# Reading a nanobody interface with an anti-sigma factor antagonist

The target, an anti-sigma factor antagonist from Jatrophihabitans: MSSLSLSARRENGTAVLSLDGELDLATVPALRDTALAELGEPGTATLVLDLARLTFLDSTGIGCWIELRNHAEGAGKELALRAVPAAARRTVTIAGLAPVFGIDAS

The starting nanobody (VHH): EVQLVESGGGLVQAGGSLGLSCSASGLIFSAYTMGWYRQAPGKQREFVARILRTGNTNYADTVKGRFTISRDNAKNTVYLQMNSLKPEDTAVYYCSSRGMMGTTYWGQGTLVTVSS

Here is the predicted structure of the unmutated complex.
């Protein structure tokens, strides 16, 4: 059974949402709802997803990130990911989405 | 490797105009937020403008109405048109790029000097 814990903080126009656990079909709704609420805050120009404690990612999780970016951009805001685990980077790359996520030669 | 190369800097009189460009290589340009920052001597680098991959733009208050950022995805190039220049716009101007999984990449900078 998958679980995801979310915690949020704000710093000068940036909201940081930390993901702890697994991002999949079962946990995507919690991320989506929380992220959209943060993107709705008038003072927020950028939402950062902190992935340091992300332990699992599948295609539904990747889809959620793309949906959230599209939503942020529609509101004139930006979505960014940080502290991306190597396994998550590989999952995105294997899915053929490295260009979409701006993963370039290191 | 990702490379960002700025050009167009120089000396200009106050009230004048100058266009900067930044050519990008080693990335899928259309997937990136592009931006301009500047750093005057002895000061921290400050945000000037950004343009999202959708074309939406944001500007620092100090440049609104005077500067325009644009992008040409076919040429992998971002531009900054600077009008009504003031001496306080004197700085090294840096091009930036950031993808969603985002390391920010920086160019080497181009010097803009605005004389009074």
């Amino acid at each position: 059974m998958s679980s995801l814990s979310l915690s949020a903080r704000r710093e000068n126009g940036t909201a940081v949402l930390s993901l702890d656990g697994e991002l999949d079909l079962a946990t995507v709704p919690a991320l989506r709802d929380t992220a959209l609420a943060e993107l709705g805050e008038p003072g927020t120009a950028t939402l950062v997803l902190d992935l340091a404690r992300l332990t699992f990612l599948d295609s539904t999780g990747i889809g959620c990130w793309i949906e959230l970016r599209n939503h942020a951009e529609g509101a004139g805001k930006e979505l960014a990911l940080r502290a991306v685990p190597a396994a998550a980077r590989r999952t995105v790359t294997i899915a053929g989405l490295a260009p979409v996520f701006g993963i370039d030669a290191s | 490797e990702v490379q960002l190369v700025e050009s167009g800097g120089g000396l200009v009189q106050a009230g004048g105009s100058l266009g900067l460009s930044c050519s990008a290589s080693g990335l899928i340009f259309s997937a990136y937020t592009m931006g301009w920052y500047r750093q005057a001597p002895g000061k921290q680098r400050e945000f000037v403008a950004r343009i999202l991959r959708t074309g939406n733009t944001n500007y620092a208050d100090t440049v609104k109405g005077r500067f325009t950022i644009s992008r040409d995805n076919a040429k992998n190039t971002v531009y900054l048109q600077m009008n009504s220049l003031k001496p306080e716009d004197t700085a090294v101007y840096y091009c930036s790029s950031r993808g969603m999984m985002g390391t920010t990449y920086w160019g080497q900078g181009t010097l803009v000097t605005v004389s009074s």

On the target, the site takes in a helix bearing Trp65, Arg69, Asn70 and Glu73, a loop through Gly76 and Lys77, and the strand from Glu78 to Leu81. Ala45 and Thr46 border it, as does the stretch from Pro99 to Asp104. The nanobody engages this surface with all three CDRs.

Numbering is sequential along each chain and follows no antibody scheme. All structures and changes in binding described here are computed, and none has been checked by measurement. Every mutation is in the nanobody, and each mutant is built on the running best and compared with it.

## CDR2 and CDR1 at the borders of the site

N56A, in CDR2, is predicted to be tolerated, with essentially no change in binding. Asn56 only grazes target Glu73 and Gly76, and alanine still grazes Gly76, so the amide seems to contribute little in this design. The starting sequence remains the running best.

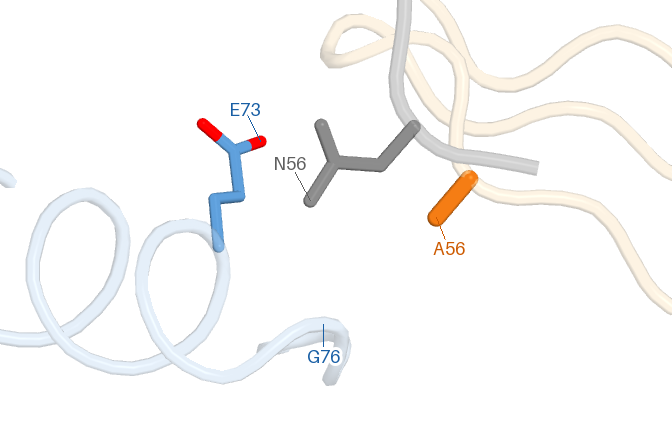
N56A beside target Glu73 and Gly76, with the old side chain in gray, the new one in orange and target residues in blue. These views use one predicted model apiece and draw its polar contacts as dashes; some don't hold up in repeat predictions, and the text doesn't count them.

L52D, also in CDR2, is predicted to be very damaging. Leu52 rests against target Lys77, whereas the aspartate mutant cannot be placed reliably on the target. An acid beside a lysine may look attractive, but much of a lysine side chain is hydrocarbon, and the acidic Glu73 and Glu78 are nearby. Lost packing and an added negative charge probably both count against it.

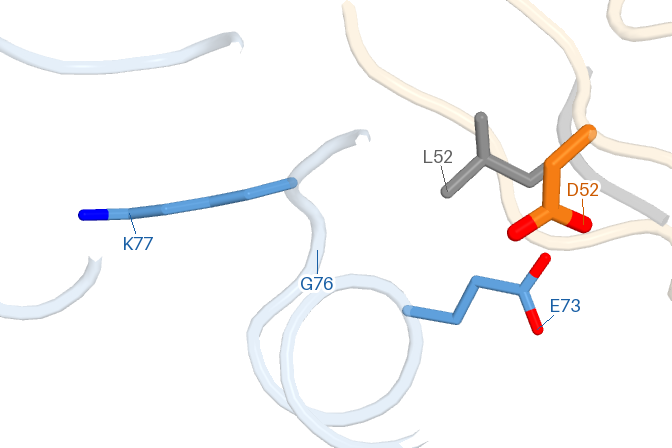
L52D with target Glu73, Gly76 and Lys77.

G26H, in CDR1, gives a better predicted binder. Gly26 hardly reaches target Asp104, but histidine hydrogen-bonds to it, and the backbone of the nanobody's Leu27 gains a bond to the same residue. The likely benefit is that hydrogen-bond donors now meet an acid at the rim of the site. G26H joins the running best.

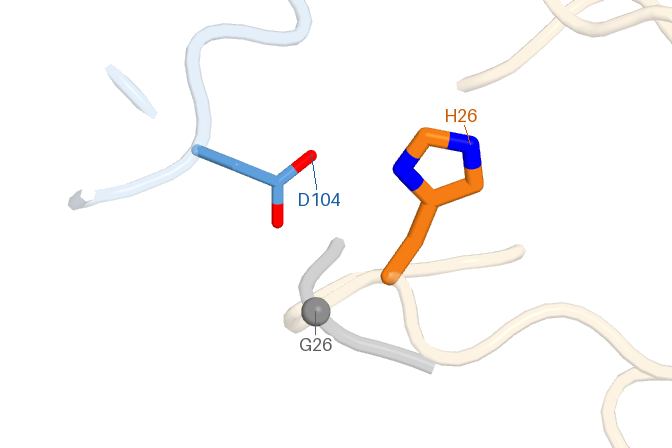
G26H next to target Asp104.

## Around target Glu78

R98E, in CDR3, is predicted to bind far worse. Arg98 forms a salt bridge with target Glu78, and with glutamate in its place no dependable complex emerges. The straightforward reading is that reversing the charge turns attraction into repulsion.

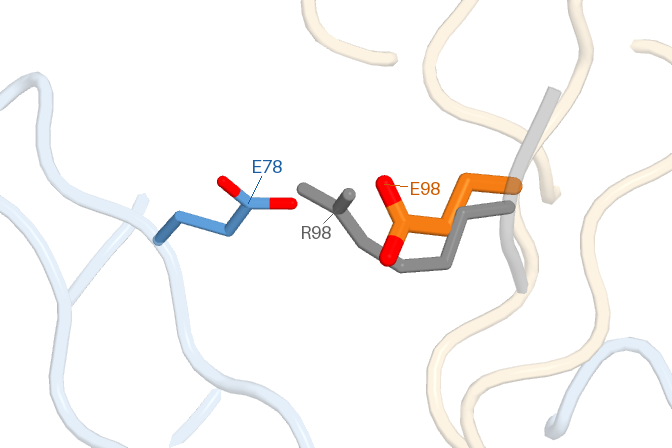
R98E and target Glu78.

T33E, in CDR1, is expected to hurt severely. Thr33 hydrogen-bonds to target Glu78 and sits snugly against it, while the mutant finds no convincing binding position. Glutamate is longer than threonine and, when charged, cannot donate a hydrogen bond, so it probably both crowds and repels Glu78.

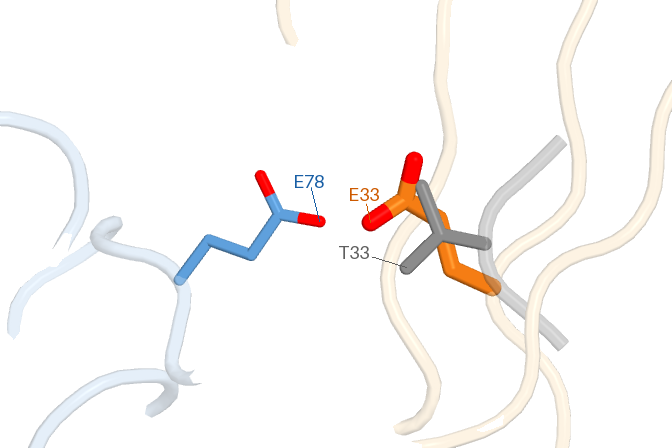
T33E and target Glu78.

R98S, in CDR3, is a poorer predicted binder. Serine only brushes target Glu78, so the salt bridge is gone. The hydrogen bonds to target Asp104 from the nanobody's His26, Leu27 backbone and Tyr32 disappear too. The penalty is milder than with glutamate, which suggests that losing the positive charge has one cost and adding a negative charge has another. Arg98 stays.

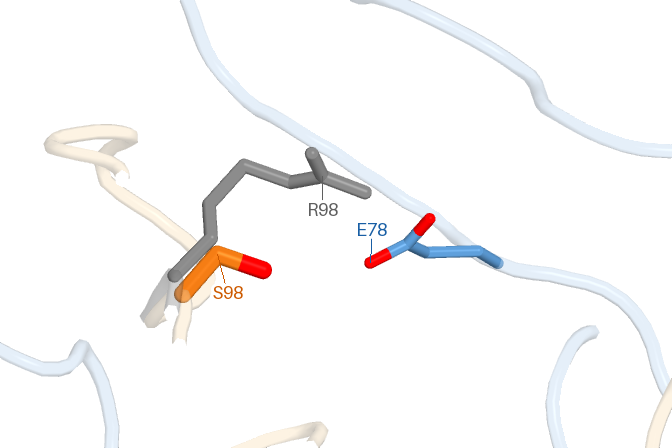
R98S beside target Glu78.

## CDR2 along the target helix and its adjoining loop

R53Y is predicted to diminish binding sharply. Arg53 lies against target Arg69 and Glu73 and forms a salt bridge with the latter. Tyrosine would remove the like-charge pairing with Arg69, yet the mutant has no trustworthy pose. The salt bridge and arginine's flexible reach appear to be worth more than relief from that repulsion.

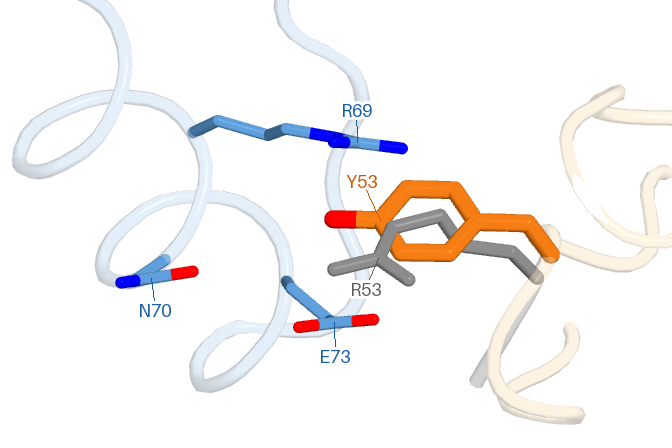
R53Y with target Arg69, Asn70 and Glu73.

L52I is predicted to bind worse. In the running best, Leu52 touches target Lys77 and Glu78, and isoleucine retains only Glu78. The nanobody's Arg50 also loses its hydrogen bonds to target Thr46 and the Ala45 backbone, along with its salt bridge to Glu78. Since the two side chains are isomers, shape is the likely issue: branching closer to the backbone may disturb the fit of neighboring residues.

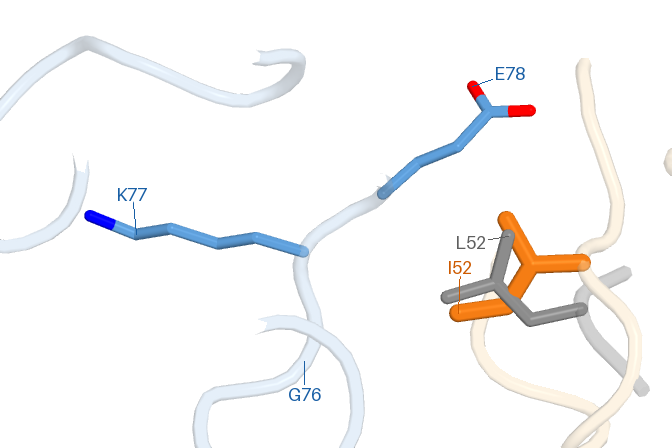
L52I with target Gly76, Lys77 and Glu78.

T54N is predicted to boost binding. Thr54 simply leans on target Glu73, while asparagine keeps that contact and adds a hydrogen bond to its backbone. Within the same CDR, Leu52 now also contacts Glu73, and Arg53 gains a hydrogen bond to target Asn70. The amide seems well placed to reach the backbone near the helix end and settle the loop against it. The running best now carries G26H+T54N.

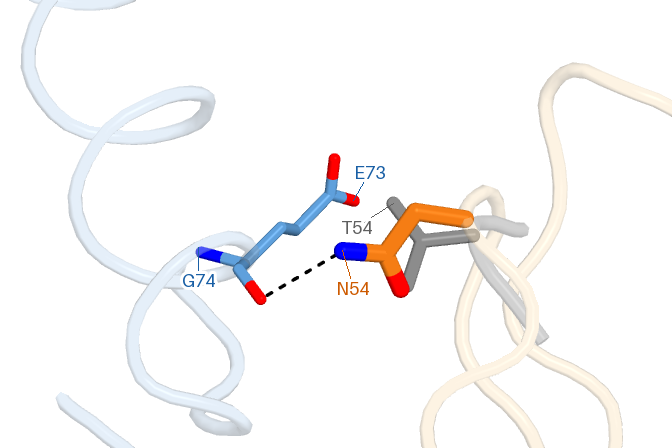
T54N beside target Glu73 and Gly74.

R53L is expected to hurt a great deal. Arg53 now has the hydrogen bond to target Asn70 as well as its salt bridge to Glu73, and leucine can supply neither. No reliable complex is found. As with tyrosine, a neutral side chain seems a poor match for this polar face of the helix.

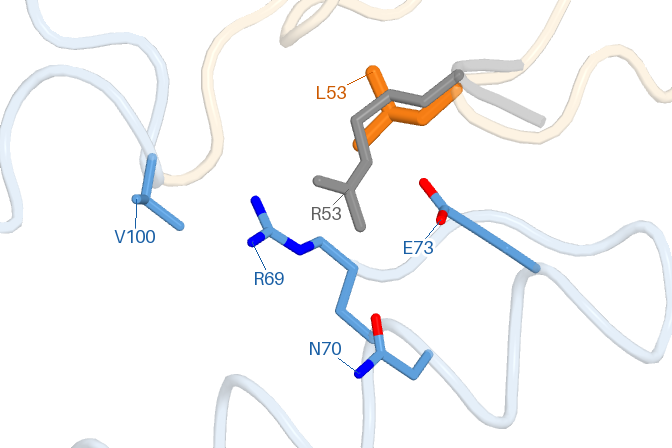
R53L laid onto the earlier design's pose, with target Arg69, Asn70, Glu73 and Val100.

## The Gly102 loop and the Ala45 side of the site

Y32W, in CDR1, yields a much poorer predicted binder. Tyr32 lies against target Gly102 and hydrogen-bonds to both its backbone and Asp104. Tryptophan keeps the packing alone. Elsewhere in the nanobody, His26 loses its bond to Asp104, Leu52 leaves target Gly76 and Met100 leaves target Trp65, although Tyr105 picks up a bond to Asp104. The larger ring, with no hydroxyl, probably shifts the fit well beyond its own position.

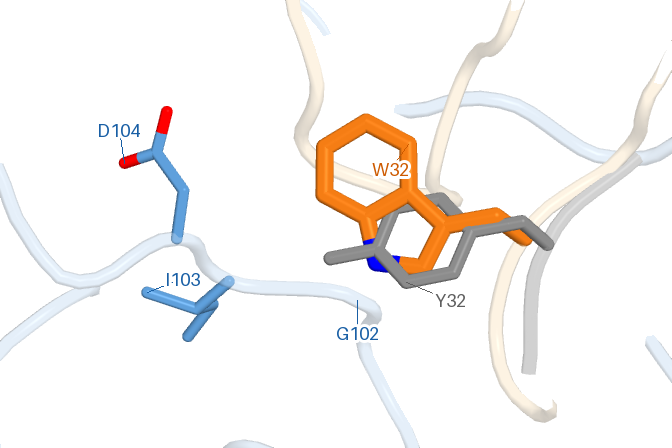
Y32W with target Gly102, Ile103 and Asp104.

R50V, in CDR2, is predicted to be highly damaging. Arg50 hydrogen-bonds to target Thr46 and the Ala45 backbone while forming a salt bridge with Glu78. Valine, short and nonpolar, makes no lasting contact with the target. The nanobody's Arg53 also loses target Asn70, and its Met100 loses target Trp65, suggesting that Arg50 helps hold the wider interface in place.

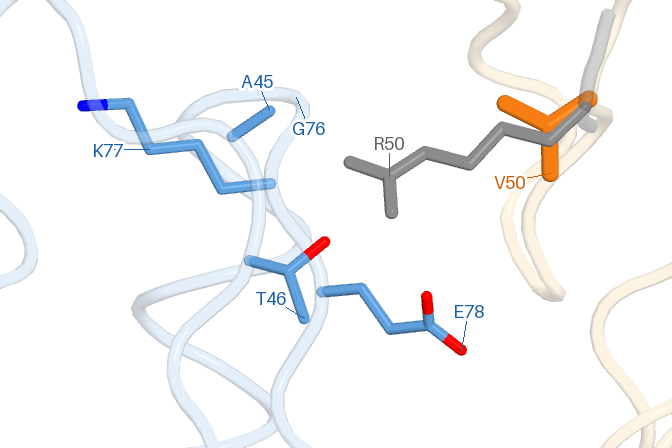
R50V with target Ala45, Thr46, Gly76, Lys77 and Glu78.

G99N, in CDR3, is predicted to be advantageous. The nanobody's Gly99 only skims target Phe101 and Gly102, whereas asparagine nestles against Gly102 and hydrogen-bonds to its backbone. In exchange, Tyr32 stops packing on Gly102, and Val2 and His26 lose their contacts with target Asp104. The new backbone bond apparently outweighs these losses, even though one is the bond that arrived with G26H. The running best becomes G26H+T54N+G99N.

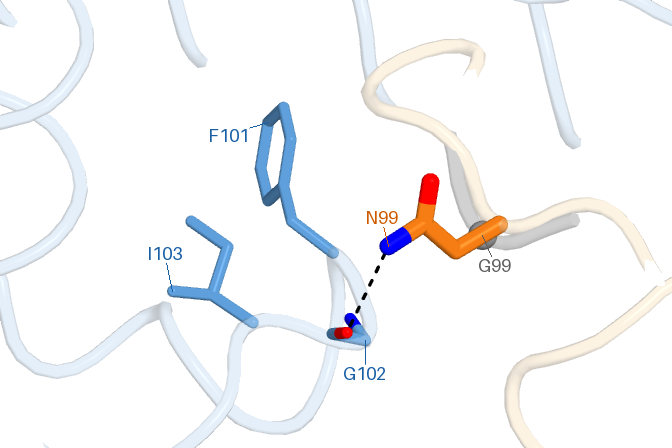
G99N with target Phe101, Gly102 and Ile103.

R50K, in CDR2, is predicted to bind much worse. Lysine preserves the salt bridge with target Glu78 but gives up arginine's packing on Ala45 and its hydrogen bonds to Thr46 and the Ala45 backbone. The nanobody's Asn58 loses its bond to the target Gly76 backbone, while Tyr32 regains one to Asp104. Charge alone seems insufficient here, since arginine's broad guanidinium group can serve several partners at once in a way lysine's amine does not.

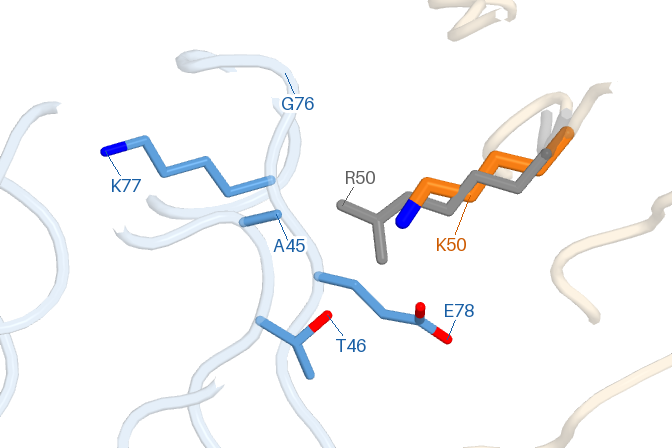
R50K with target Ala45, Thr46, Gly76, Lys77 and Glu78.

## CDR2 and CDR1 across the helix and strand

R53Y, now on the G26H+T54N+G99N background, is predicted to diminish binding drastically. Arg53 packs against target Arg69 and Glu73, hydrogen-bonds to Asn70 and keeps its salt bridge to Glu73. With tyrosine, the nanobody again cannot be positioned with confidence. The contacts gained since the earlier attempt do not seem to make the arginine dispensable.

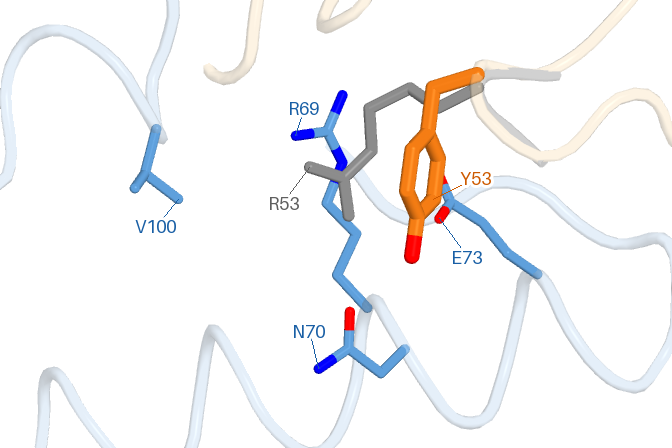
R53Y laid onto the earlier design's pose, with target Arg69, Asn70, Glu73 and Val100.

L52I on this same background is a far poorer predicted binder. Leu52 by now fits against target Glu73, Gly76, Lys77 and Glu78, and isoleucine holds on to only Glu73 and Gly76. Next door, Arg53 loses its bond to target Asn70 and Asn54 its packing on Glu73. The penalty is larger than before, perhaps because more of CDR2's fit now depends on leucine's shape.

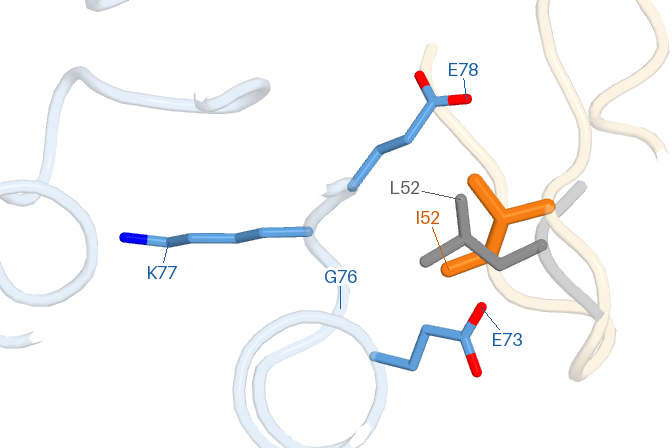
L52I with target Glu73, Gly76, Lys77 and Glu78.

T33S, in CDR1, is expected to hurt. Serine keeps the hydrogen bond to target Glu78 but not threonine's packing against it, and the nanobody's Arg50 loses its bond to the target Ala45 backbone. Taken with T33E, this suggests that the position needs a small, neutral hydrogen-bond donor and that threonine's methyl group helps complete the fit.

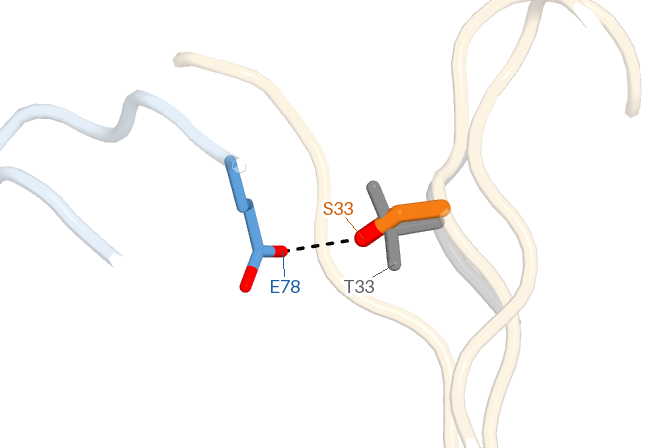
T33S and target Glu78.

A31S, also in CDR1, is predicted to bind worse. Ala31 hydrogen-bonds through its backbone to target Arg69, while Ser31 instead bonds to the backbone of target Pro99. Trading one hydrogen bond for another does not by itself explain the decline, so the cause is uncertain. Ala31 stays.

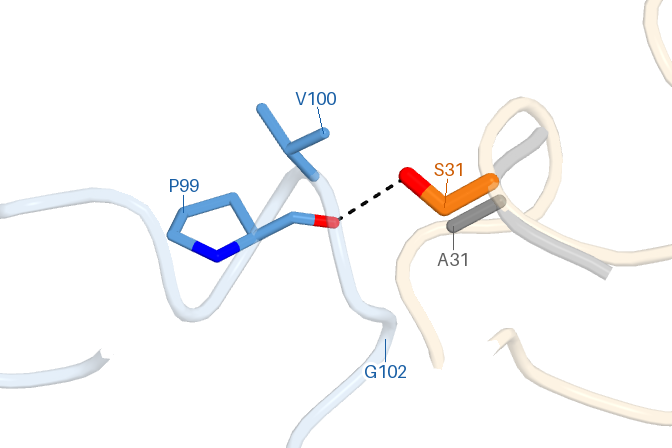
A31S with target Pro99, Val100 and Gly102.

R50Y, in CDR2, is predicted to be severely damaging. Tyrosine only grazes target Ala45 and Gly76, replacing none of arginine's bonds to Ala45, Thr46 and Glu78. The nanobody's Asn58 loses the target Gly76 backbone, and a new bond from Tyr105 to target Asp104 does not compensate. Valine, lysine and tyrosine thus all point to a need for arginine's combination of reach, charge and hydrogen-bond donors.

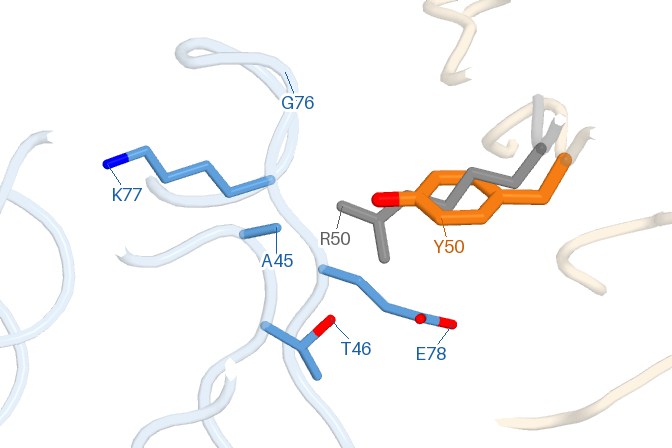
R50Y with target Ala45, Thr46, Gly76, Lys77 and Glu78.

## The whole interface

The best design overall is G26H+T54N+G99N. It is predicted to bind far better than the starting nanobody, and its interface is modelled with confidence.

Its sequence: EVQLVESGGGLVQAGGSLGLSCSASHLIFSAYTMGWYRQAPGKQREFVARILRNGNTNYADTVKGRFTISRDNAKNTVYLQMNSLKPEDTAVYYCSSRNMMGTTYWGQGTLVTVSS

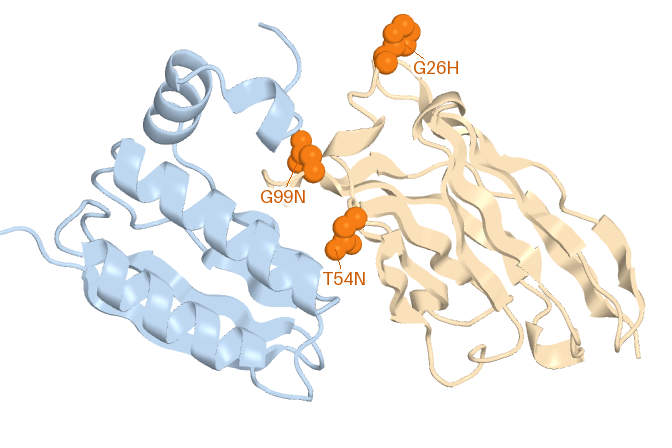
The whole final complex, with the target in pale blue, the nanobody in pale orange and the side chains that differ from the start as orange spheres.

## What this target wants from a binder

The predictions favor a tightly specified set of partners around target Glu78. Nanobody positions 50 and 98 both call for arginine to form salt bridges with it, and Arg50 also reaches target Ala45 and Thr46. Position 33 suits threonine, which both bonds to and packs against Glu78.

Along the target helix and the following loop, they favor leucine at nanobody position 52 for its shape and arginine at 53 for target Glu73 and Asn70, despite the nearby Arg69. Amides suit the accessible target backbone: Asn54 bonds to Glu73 and Asn99 to Gly102. In the final model, Asn56 and Asn58 also bond to the backbone at target Glu73 and Gly76, although Asn56 was replaceable in the starting design.

In CDR1, tyrosine is preferred at 32, where it bonds to the target Gly102 backbone, and alanine at 31. His26 is predicted to help when introduced, but its bond to target Asp104 does not persist, so its final contribution is unclear. The nanobody's Met100 and Met101 supply nonpolar packing, the former against target Trp65 and Phe101, the latter against Val84, Phe101 and Ile103. Neither was mutated, so their importance is inferred from the structure alone.

The predictions argue against acids at nanobody positions 33, 52 and 98, neutral replacements for the arginines at 50, 53 and 98, and a larger ring at 32. Even the seemingly conservative R50K, L52I and T33S are disfavored. They lean instead toward keeping that fitted core intact and adding neutral hydrogen bonds to the target backbone beside it.